# Antibody variants against Cyanothece PCC 8801 NifK

Target, NifK (nifK) from Cyanothece PCC 8801: MTIEEIQGKIRRLNSKAGQMKMDLHDLAEGLPTDFEQLMDVAAATYEIYRQLDELKQQLKTLEKAK

Starting Fv, with heavy chain (HC) and light chain (LC) each numbered sequentially: VH: QVQLVQSGAEVKKPGASVKVSCKAFGYNMTFHYIHWVRQAPGQGLEWVGWIYIHNVKTNYAQKFQGRVTMTRDTSISTAYMELSRLRSDDTAVYYCARDNLLTFASDIWGQGTMVTVSS VL: DIQMTQSPSSVSASVGDRVTIACRASESVVNDLNWYQQRPGKAPQLLIYAATKLQSGVPSRFSGSGSGTDFTLTINSLQPEDFATYYCQQYFFSPLTFGGGTKLEIK

Backbone model:
Amino acid sequence: MTIEEIQGKIRRLNSKAGQMKMDLHDLAEGLPTDFEQLMDVAAATYEIYRQLDELKQQLKTLEKAK
Amino acid sequence: QVQLVQSGAEVKKPGASVKVSCKAFGYNMTFHYIHWVRQAPGQGLEWVGWIYIHNVKTNYAQKFQGRVTMTRDTSISTAYMELSRLRSDDTAVYYCARDNLLTFASDIWGQGTMVTVSS
Amino acid sequence: DIQMTQSPSSVSASVGDRVTIACRASESVVNDLNWYQQRPGKAPQLLIYAATKLQSGVPSRFSGSGSGTDFTLTINSLQPEDFATYYCQQYFFSPLTFGGGTKLEIK
Repeated sequence: MTIEEIQGKIRRLNSKAGQMKMDLHDLAEGLPTDFEQLMDVAAATYEIYRQLDELKQQLKTLEKAK
Repeated sequence: QVQLVQSGAEVKKPGASVKVSCKAFGYNMTFHYIHWVRQAPGQGLEWVGWIYIHNVKTNYAQKFQGRVTMTRDTSISTAYMELSRLRSDDTAVYYCARDNLLTFASDIWGQGTMVTVSS
Repeated sequence: DIQMTQSPSSVSASVGDRVTIACRASESVVNDLNWYQQRPGKAPQLLIYAATKLQSGVPSRFSGSGSGTDFTLTINSLQPEDFATYYCQQYFFSPLTFGGGTKLEIK
């Protein structure tokens, strides 16, 4: 991936991460309502941040190589 | 089993509106997107838009902006798509589909609802 | 809007064949690309997401490749149930556009 492609993906994932962060917050405040989604929402949030971390590391590597 | 069940076929005249329902079974739809996708007879798939069930945020393809409204009723686990000012080229099968939580990939689809618009 | 161009529009093949289907985006979608299978009279089914990741329950004879603008769906050792229409879809920018489809027919 190019630097521009990585940056575009980071922006999209940051937007989705913001949504998931708010979902976790709202879910936690509303417990026990919707508790059956706890594991799924948490897993999705974790995976988004895992991808963000990986992409940010790739971006640092590519920018440093210039 | 996870399933989306849609309302039955509709026959409408030009200028009318149609409201298609999509009821979820076997999962909690609260923190999911529902996408609406249509397919004219013998044609390909066309994305109409999505609704995020929790907060009712929507995103519509430009060509439907102003004519489509997506809503939901969480008390009965149901999403809706309403299309107004119907014309003959709106004749299509309309699908609802659930996202997976990570991507906008649609892993569960409803059976489809045929909407026929004719004079 | 990002245009998604599929080729070929149709292909004839025999059971056991290897088939490739191409999808080209008018601008980079990175790896935000899905592949769907639609059998006649049925709703579409997800095959591949994130360009290369196999959906749960999808046979390993299906694989996806590519990134940016050029993507490929490959079916190794074609089976009778694989005769269907295949669609790519990008999810990088709204609207989340589909390709025009590729109909895979029995020879």

All structures and binding outcomes here were predicted by computation, and none was measured.

## 1. LC D32Q

LC D32, in CDR-L1, formed salt bridges with target K9 and R12 and was swapped for glutamine. The candidate ranked worse than the starting design, which remained the template, the best design so far and the base for the next swap. No reliable binding pose emerged. A neutral amide probably could not replace an acid set between two positive side chains.

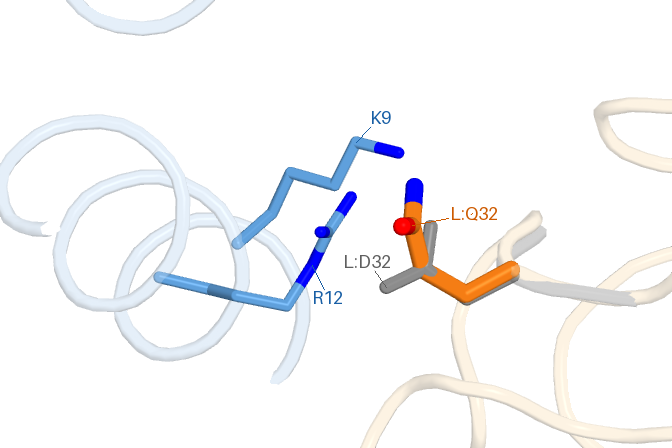
LC D32Q overlaid on the template's pose, with the old side chain in gray, the new one in orange and target K9 and R12 in blue. Only one of the repeated predictions is pictured each time, with dashes for its possible hydrogen bonds; some don't hold up in repeat predictions, and the text doesn't count them.

## 2. HC F104R

Arginine replaced HC F104, a CDR-H3 residue that only grazed target K16. This swap was expected to hurt and was dropped. The antibody could not be placed with confidence, so the arginine's contacts were unknown. Repulsion between the added positive charge and target K16 was a plausible cause.

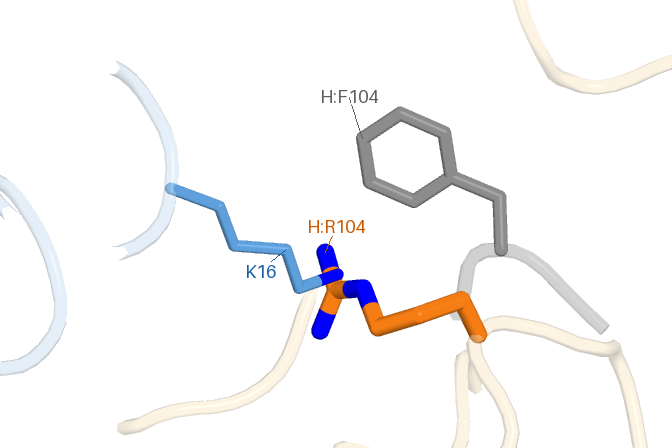
HC F104R overlaid on the template's pose, beside target K16.

## 3. HC Y52E

In CDR-H2, HC Y52 lay against target Q19 and D23 and hydrogen-bonded to the latter. With glutamate there, the candidate ranked lower than the template. Its binding geometry was uncertain, but the swap removed a ring and a hydrogen-bond donor while putting an acid near target D23, a combination likely to be unfavorable.

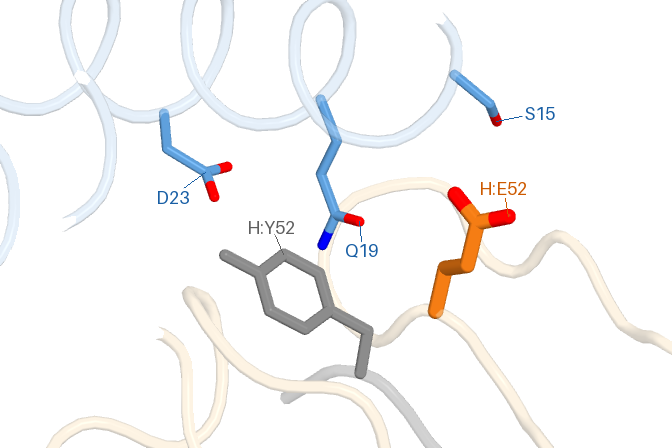
HC Y52E with target S15, Q19 and D23.

## 4. LC N31I

LC N31, which hydrogen-bonded to target K9 from CDR-L1, was changed to isoleucine. The swap was predicted to destabilize the complex, and asparagine stayed. There was no dependable pose to inspect. An isoleucine side chain cannot accept a hydrogen bond, so the lysine may have been left short of a polar partner.

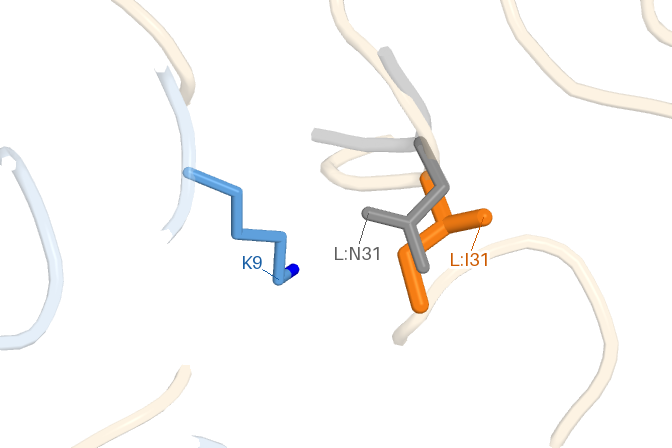
LC N31I beside target K9.

## 5. HC D99E

HC D99 in CDR-H3 had no consistent contact with the target and was lengthened to glutamate. The candidate ranked far better and became the template.

HC E99 formed a salt bridge with target K16. Elsewhere, LC F92 gained packing against target K9, and HC N28 lost its hydrogen bond to target E36. Because the charge was unchanged, the benefit probably came from reach: one extra methylene let the carboxylate meet the lysine.

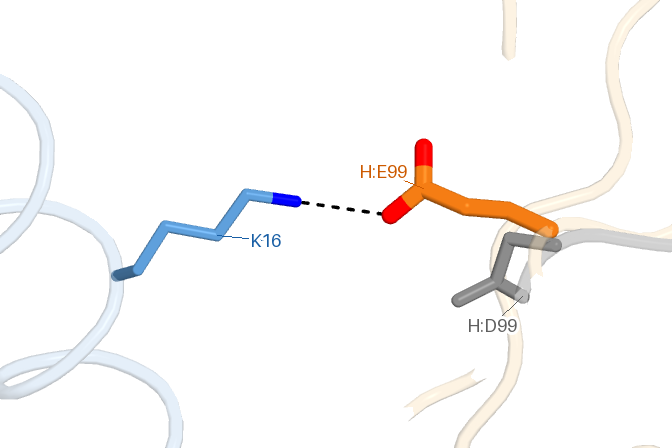
HC D99E with target K16.

## 6. HC E99Y

Tyrosine was tried in place of HC E99, the salt-bridge partner of target K16. The candidate ranked far lower, so the template kept its glutamate. The prediction did not settle on a trustworthy pose. Loss of the charge pair was the likely cause, and the bulky ring may also have been hard to accommodate.

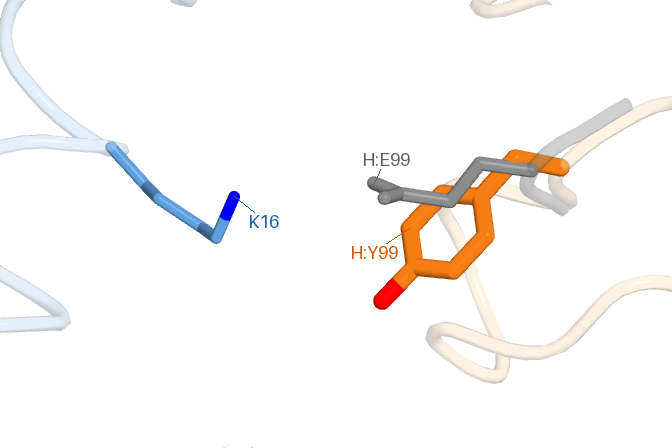
HC E99Y near target K16.

## 7. HC N28Q

HC N28 in CDR-H1 hydrogen-bonded to target D34, a loop residue, and rested against target Q37. Swapping it for glutamine left the ranking about the same, and the template was unchanged. HC Q28 still packed against target Q37 but lacked the bond to target D34, which suggested that this bond contributed little.

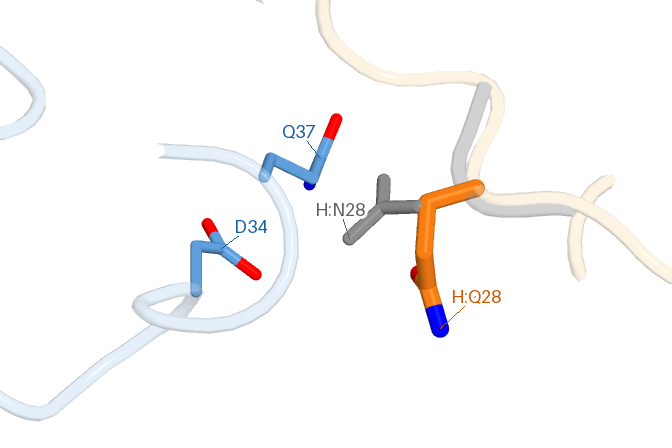
HC N28Q with target D34 and Q37.

## 8. HC Y52G

This swap removed the side chain of HC Y52, which packed against target Q19 and D23 and hydrogen-bonded to the aspartate. It was predicted to destabilize the complex greatly and was not kept.

HC G52 made no lasting contact with the target. A new hydrogen bond from HC Y33 to target Q19 apparently did not make up for that. Glycine probably left a gap against the target helix and may also have loosened CDR-H2.

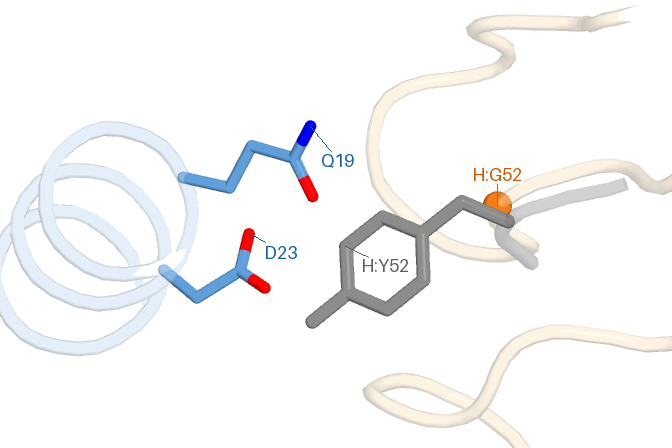
HC Y52G with target Q19 and D23.

## 9. HC F104Q

In the current template, HC F104 packed against target K16 and I48. Replacing it with glutamine was expected to help, and this candidate became the template, carrying both HC D99E and F104Q.

HC Q104 kept the packing against target K16 and hydrogen-bonded to target R12. HC L101 gained contacts with target M20 and V41, while LC Y91 lost a backbone hydrogen bond to target R12. A neutral polar group seemed to suit this basic patch, offering an acceptor that phenylalanine lacked without the positive charge of arginine.

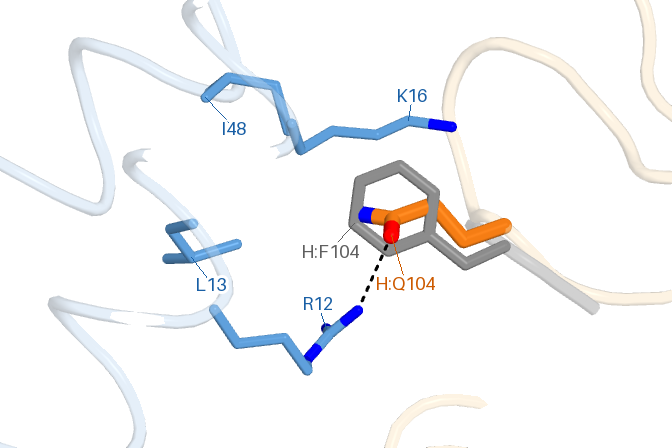
HC F104Q among target R12, L13, K16 and I48.

## 10. LC F92E

LC F92 in CDR-L3 covered target G8, K9 and R12 and was swapped for glutamate. The candidate ranked worse and was set aside.

LC E92 did form a salt bridge with target R12, but the ring's packing was gone, as was the hydrogen bond from HC N55 to target Q19. Glycine leaves a shallow spot on a helix, and covering target G8 with a ring may have been worth more than another charge pair.

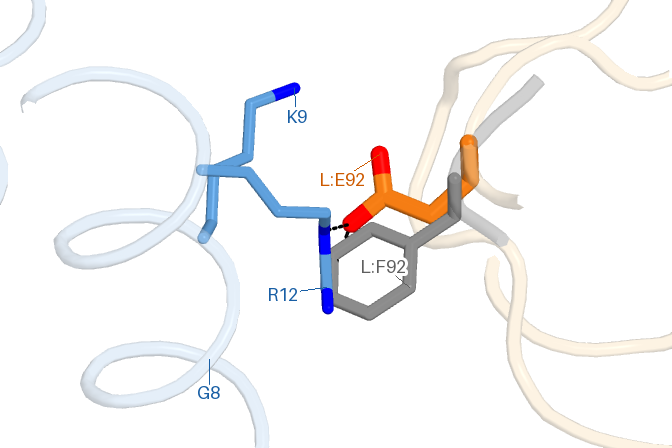
LC F92E with target G8, K9 and R12.

## 11. HC E99W

HC E99, still paired with target K16, was changed to tryptophan. The swap was expected to hurt badly, and glutamate was retained.

HC W99 found no stable partner on the target. HC Y52 and N55 lost contacts with target Q19, and HC L101 lost its packing against target D40, although HC N28 gained contacts with target E36 and Q37. Together with the aspartate and tyrosine results, this pointed to a need for an acid long enough to reach the lysine.

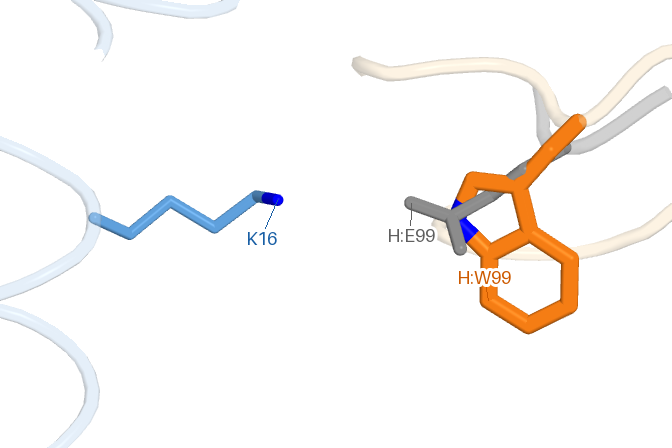
HC E99W beside target K16.

## 12. HC N55S

Serine replaced HC N55, a CDR-H2 residue hydrogen-bonded to target Q19. The candidate ranked about level with the template and was not adopted. HC S55 had no regular contact with the target. The lost bond was probably of little net value, as is common when water can satisfy the same polar groups.

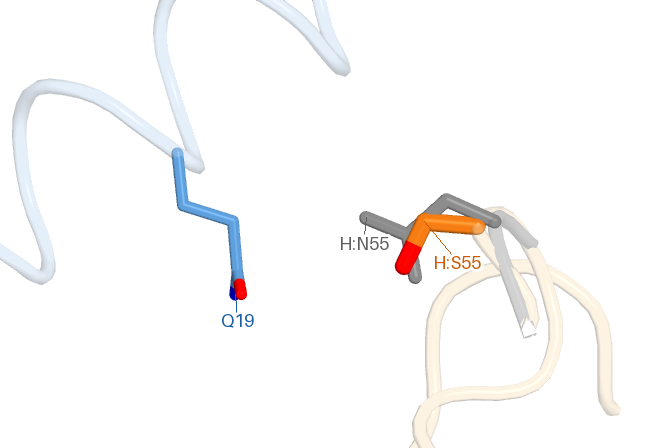
HC N55S near target Q19.

## 13. LC Y91F

LC Y91 in CDR-L3 lay against target R12, and the swap to phenylalanine removed only its hydroxyl. This candidate ranked lower, so tyrosine stayed.

LC F91 still packed against target R12, while LC F92 lost its contact with that arginine and LC V30 gained one with target K9. These shifts did not clearly explain the result, though the hydroxyl may have helped position the loop.

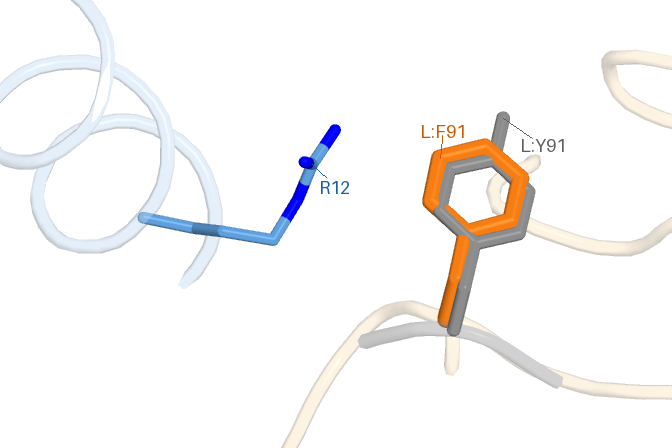
LC Y91F with target R12.

## 14. HC F31M

HC F31 in CDR-H1 sat against four helical target residues: D23, L27, Q37 and V41. Methionine in its place was predicted to destabilize the complex and was not carried forward. HC M31 touched the same residues, so the contacts alone did not account for the drop. A flexible chain may have filled the site less well than a flat, rigid ring.

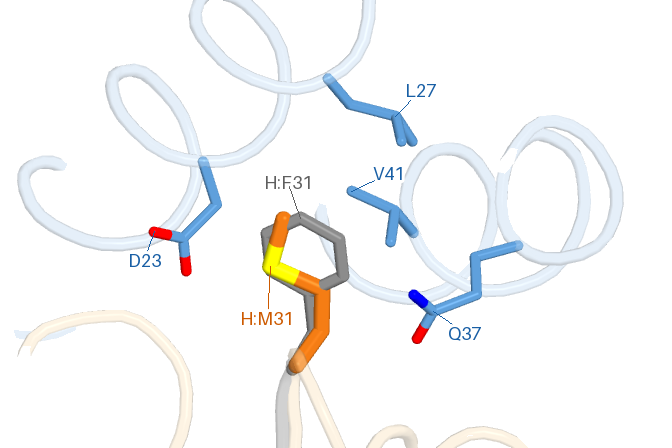
HC F31M among target D23, L27, Q37 and V41.

## 15. LC S28R

LC S28 in CDR-L1 both packed against and hydrogen-bonded to target E5. With arginine there, the candidate ranked far worse, leaving the template as it was.

LC R28 kept the packing and formed a salt bridge with target E5, and LC Y91 regained its backbone hydrogen bond to target R12. Nothing in those contacts explained the large drop. One possibility was the cost of fixing a long, positive side chain near a helix that also bore target K9 and R12.

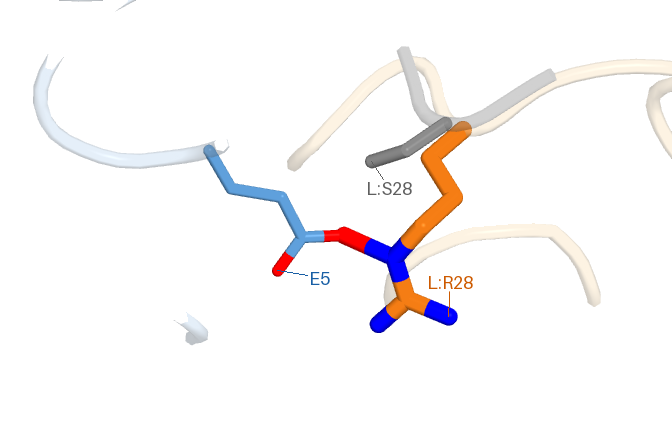
LC S28R beside target E5.

## 16. HC F31I

Isoleucine was substituted for HC F31, whose ring met target D23, L27, Q37 and V41. The candidate ranked far lower and was discarded.

Of those partners, HC I31 kept only target D23 and V41. HC N28 lost its bond to target D34 and HC L101 came away from target D40 and V41, while HC H54 gained packing against target D23. The shorter, branched side chain probably could not span the site, unsettling nearby contacts.

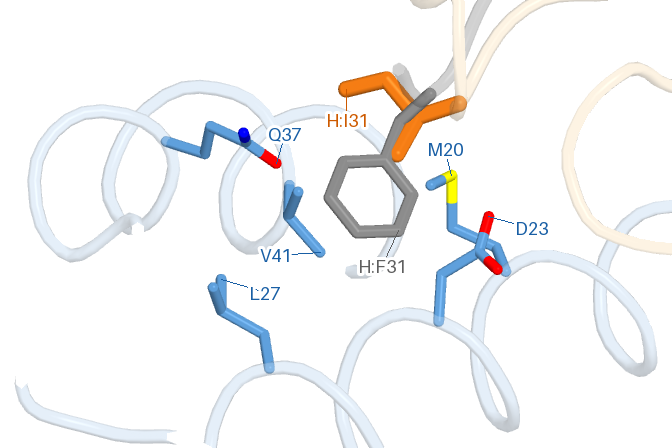
HC F31I with target M20, D23, L27, Q37 and V41.

## 17. HC F31L

The same HC F31, in contact with target D23, L27, Q37 and V41, was swapped for leucine. This was predicted to destabilize the complex severely, and phenylalanine remained.

HC L31 touched only target D23. Also lost were the hydrogen bond from HC N28 to target Q37 and the packing of HC L101 against target V41 and LC F92 against target R12. Taken with methionine and isoleucine, this suggested that the site needed reach and shape as well as hydrophobicity.

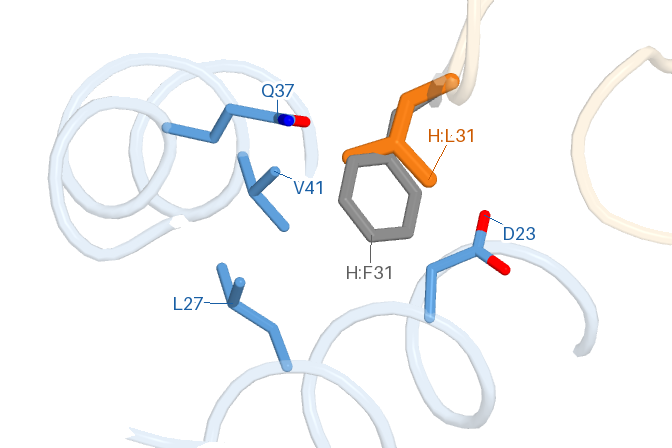
HC F31L with target D23, L27, Q37 and V41.

## 18. HC Y52H

Histidine replaced HC Y52, which rested against target Q19 and D23 and hydrogen-bonded to the latter. The candidate ranked far higher and became the template.

HC H52 kept the packing against target Q19 and the hydrogen bond to target D23, but no longer packed against that aspartate. HC L101 lost contact with target M20 and A44, and LC F92 with target R12, so the contacts did not explain the gain. The smaller ring may have made the hydrogen bond with less crowding, a role that neither glutamate nor glycine could fill.

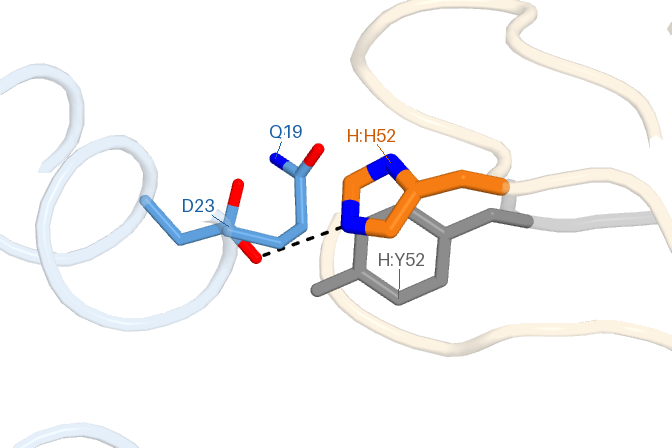
HC Y52H with target Q19 and D23.

## The resulting design

The best design overall carried HC Y52H, D99E and F104Q, with LC unchanged. It ranked far better than the start, and its interface was predicted with confidence.

Final sequences: VH: QVQLVQSGAEVKKPGASVKVSCKAFGYNMTFHYIHWVRQAPGQGLEWVGWIHIHNVKTNYAQKFQGRVTMTRDTSISTAYMELSRLRSDDTAVYYCARENLLTQASDIWGQGTMVTVSS VL: DIQMTQSPSSVSASVGDRVTIACRASESVVNDLNWYQQRPGKAPQLLIYAATKLQSGVPSRFSGSGSGTDFTLTINSLQPEDFATYYCQQYFFSPLTFGGGTKLEIK

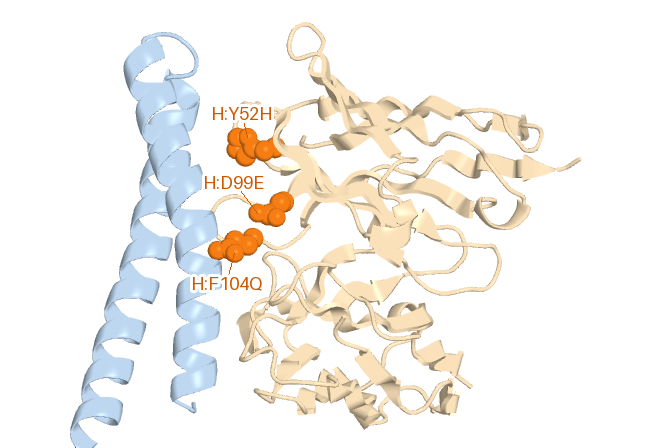
The whole final complex, with the target in pale blue, the binder in pale orange and the side chains that differ from the start as orange spheres.

## What this target wants from a binder

Along the target's basic stretch of K9, R12 and K16, the predictions favored well-placed acids and neutral acceptors: glutamate at HC 99, glutamine at HC 104, asparagine at LC 31 and aspartate at LC 32. Beside them, they preferred tyrosine at LC 91, phenylalanine at LC 92 and a small serine at LC 28, facing target E5.

Farther along the target, they favored phenylalanine at HC 31, spanning target D23, L27, Q37 and V41, and histidine at HC 52, a compact ring able to hydrogen-bond to target D23. HC 28 and 55 each tolerated the one polar swap tried. HC H54, L101 and L102 and LC V30 also contacted the target in the final model, but were never varied.

The predictions disfavored aromatics at HC 99, arginine at HC 104 or LC 28, glutamate or glycine at HC 52, nonaromatic replacements at HC 31, and removing the acceptor at LC 31 or the charge at LC 32. A new salt bridge was no guarantee of better predicted binding: it accompanied a large gain at HC 99, but losses at LC 28 and 92, where the original side chains already engaged the target.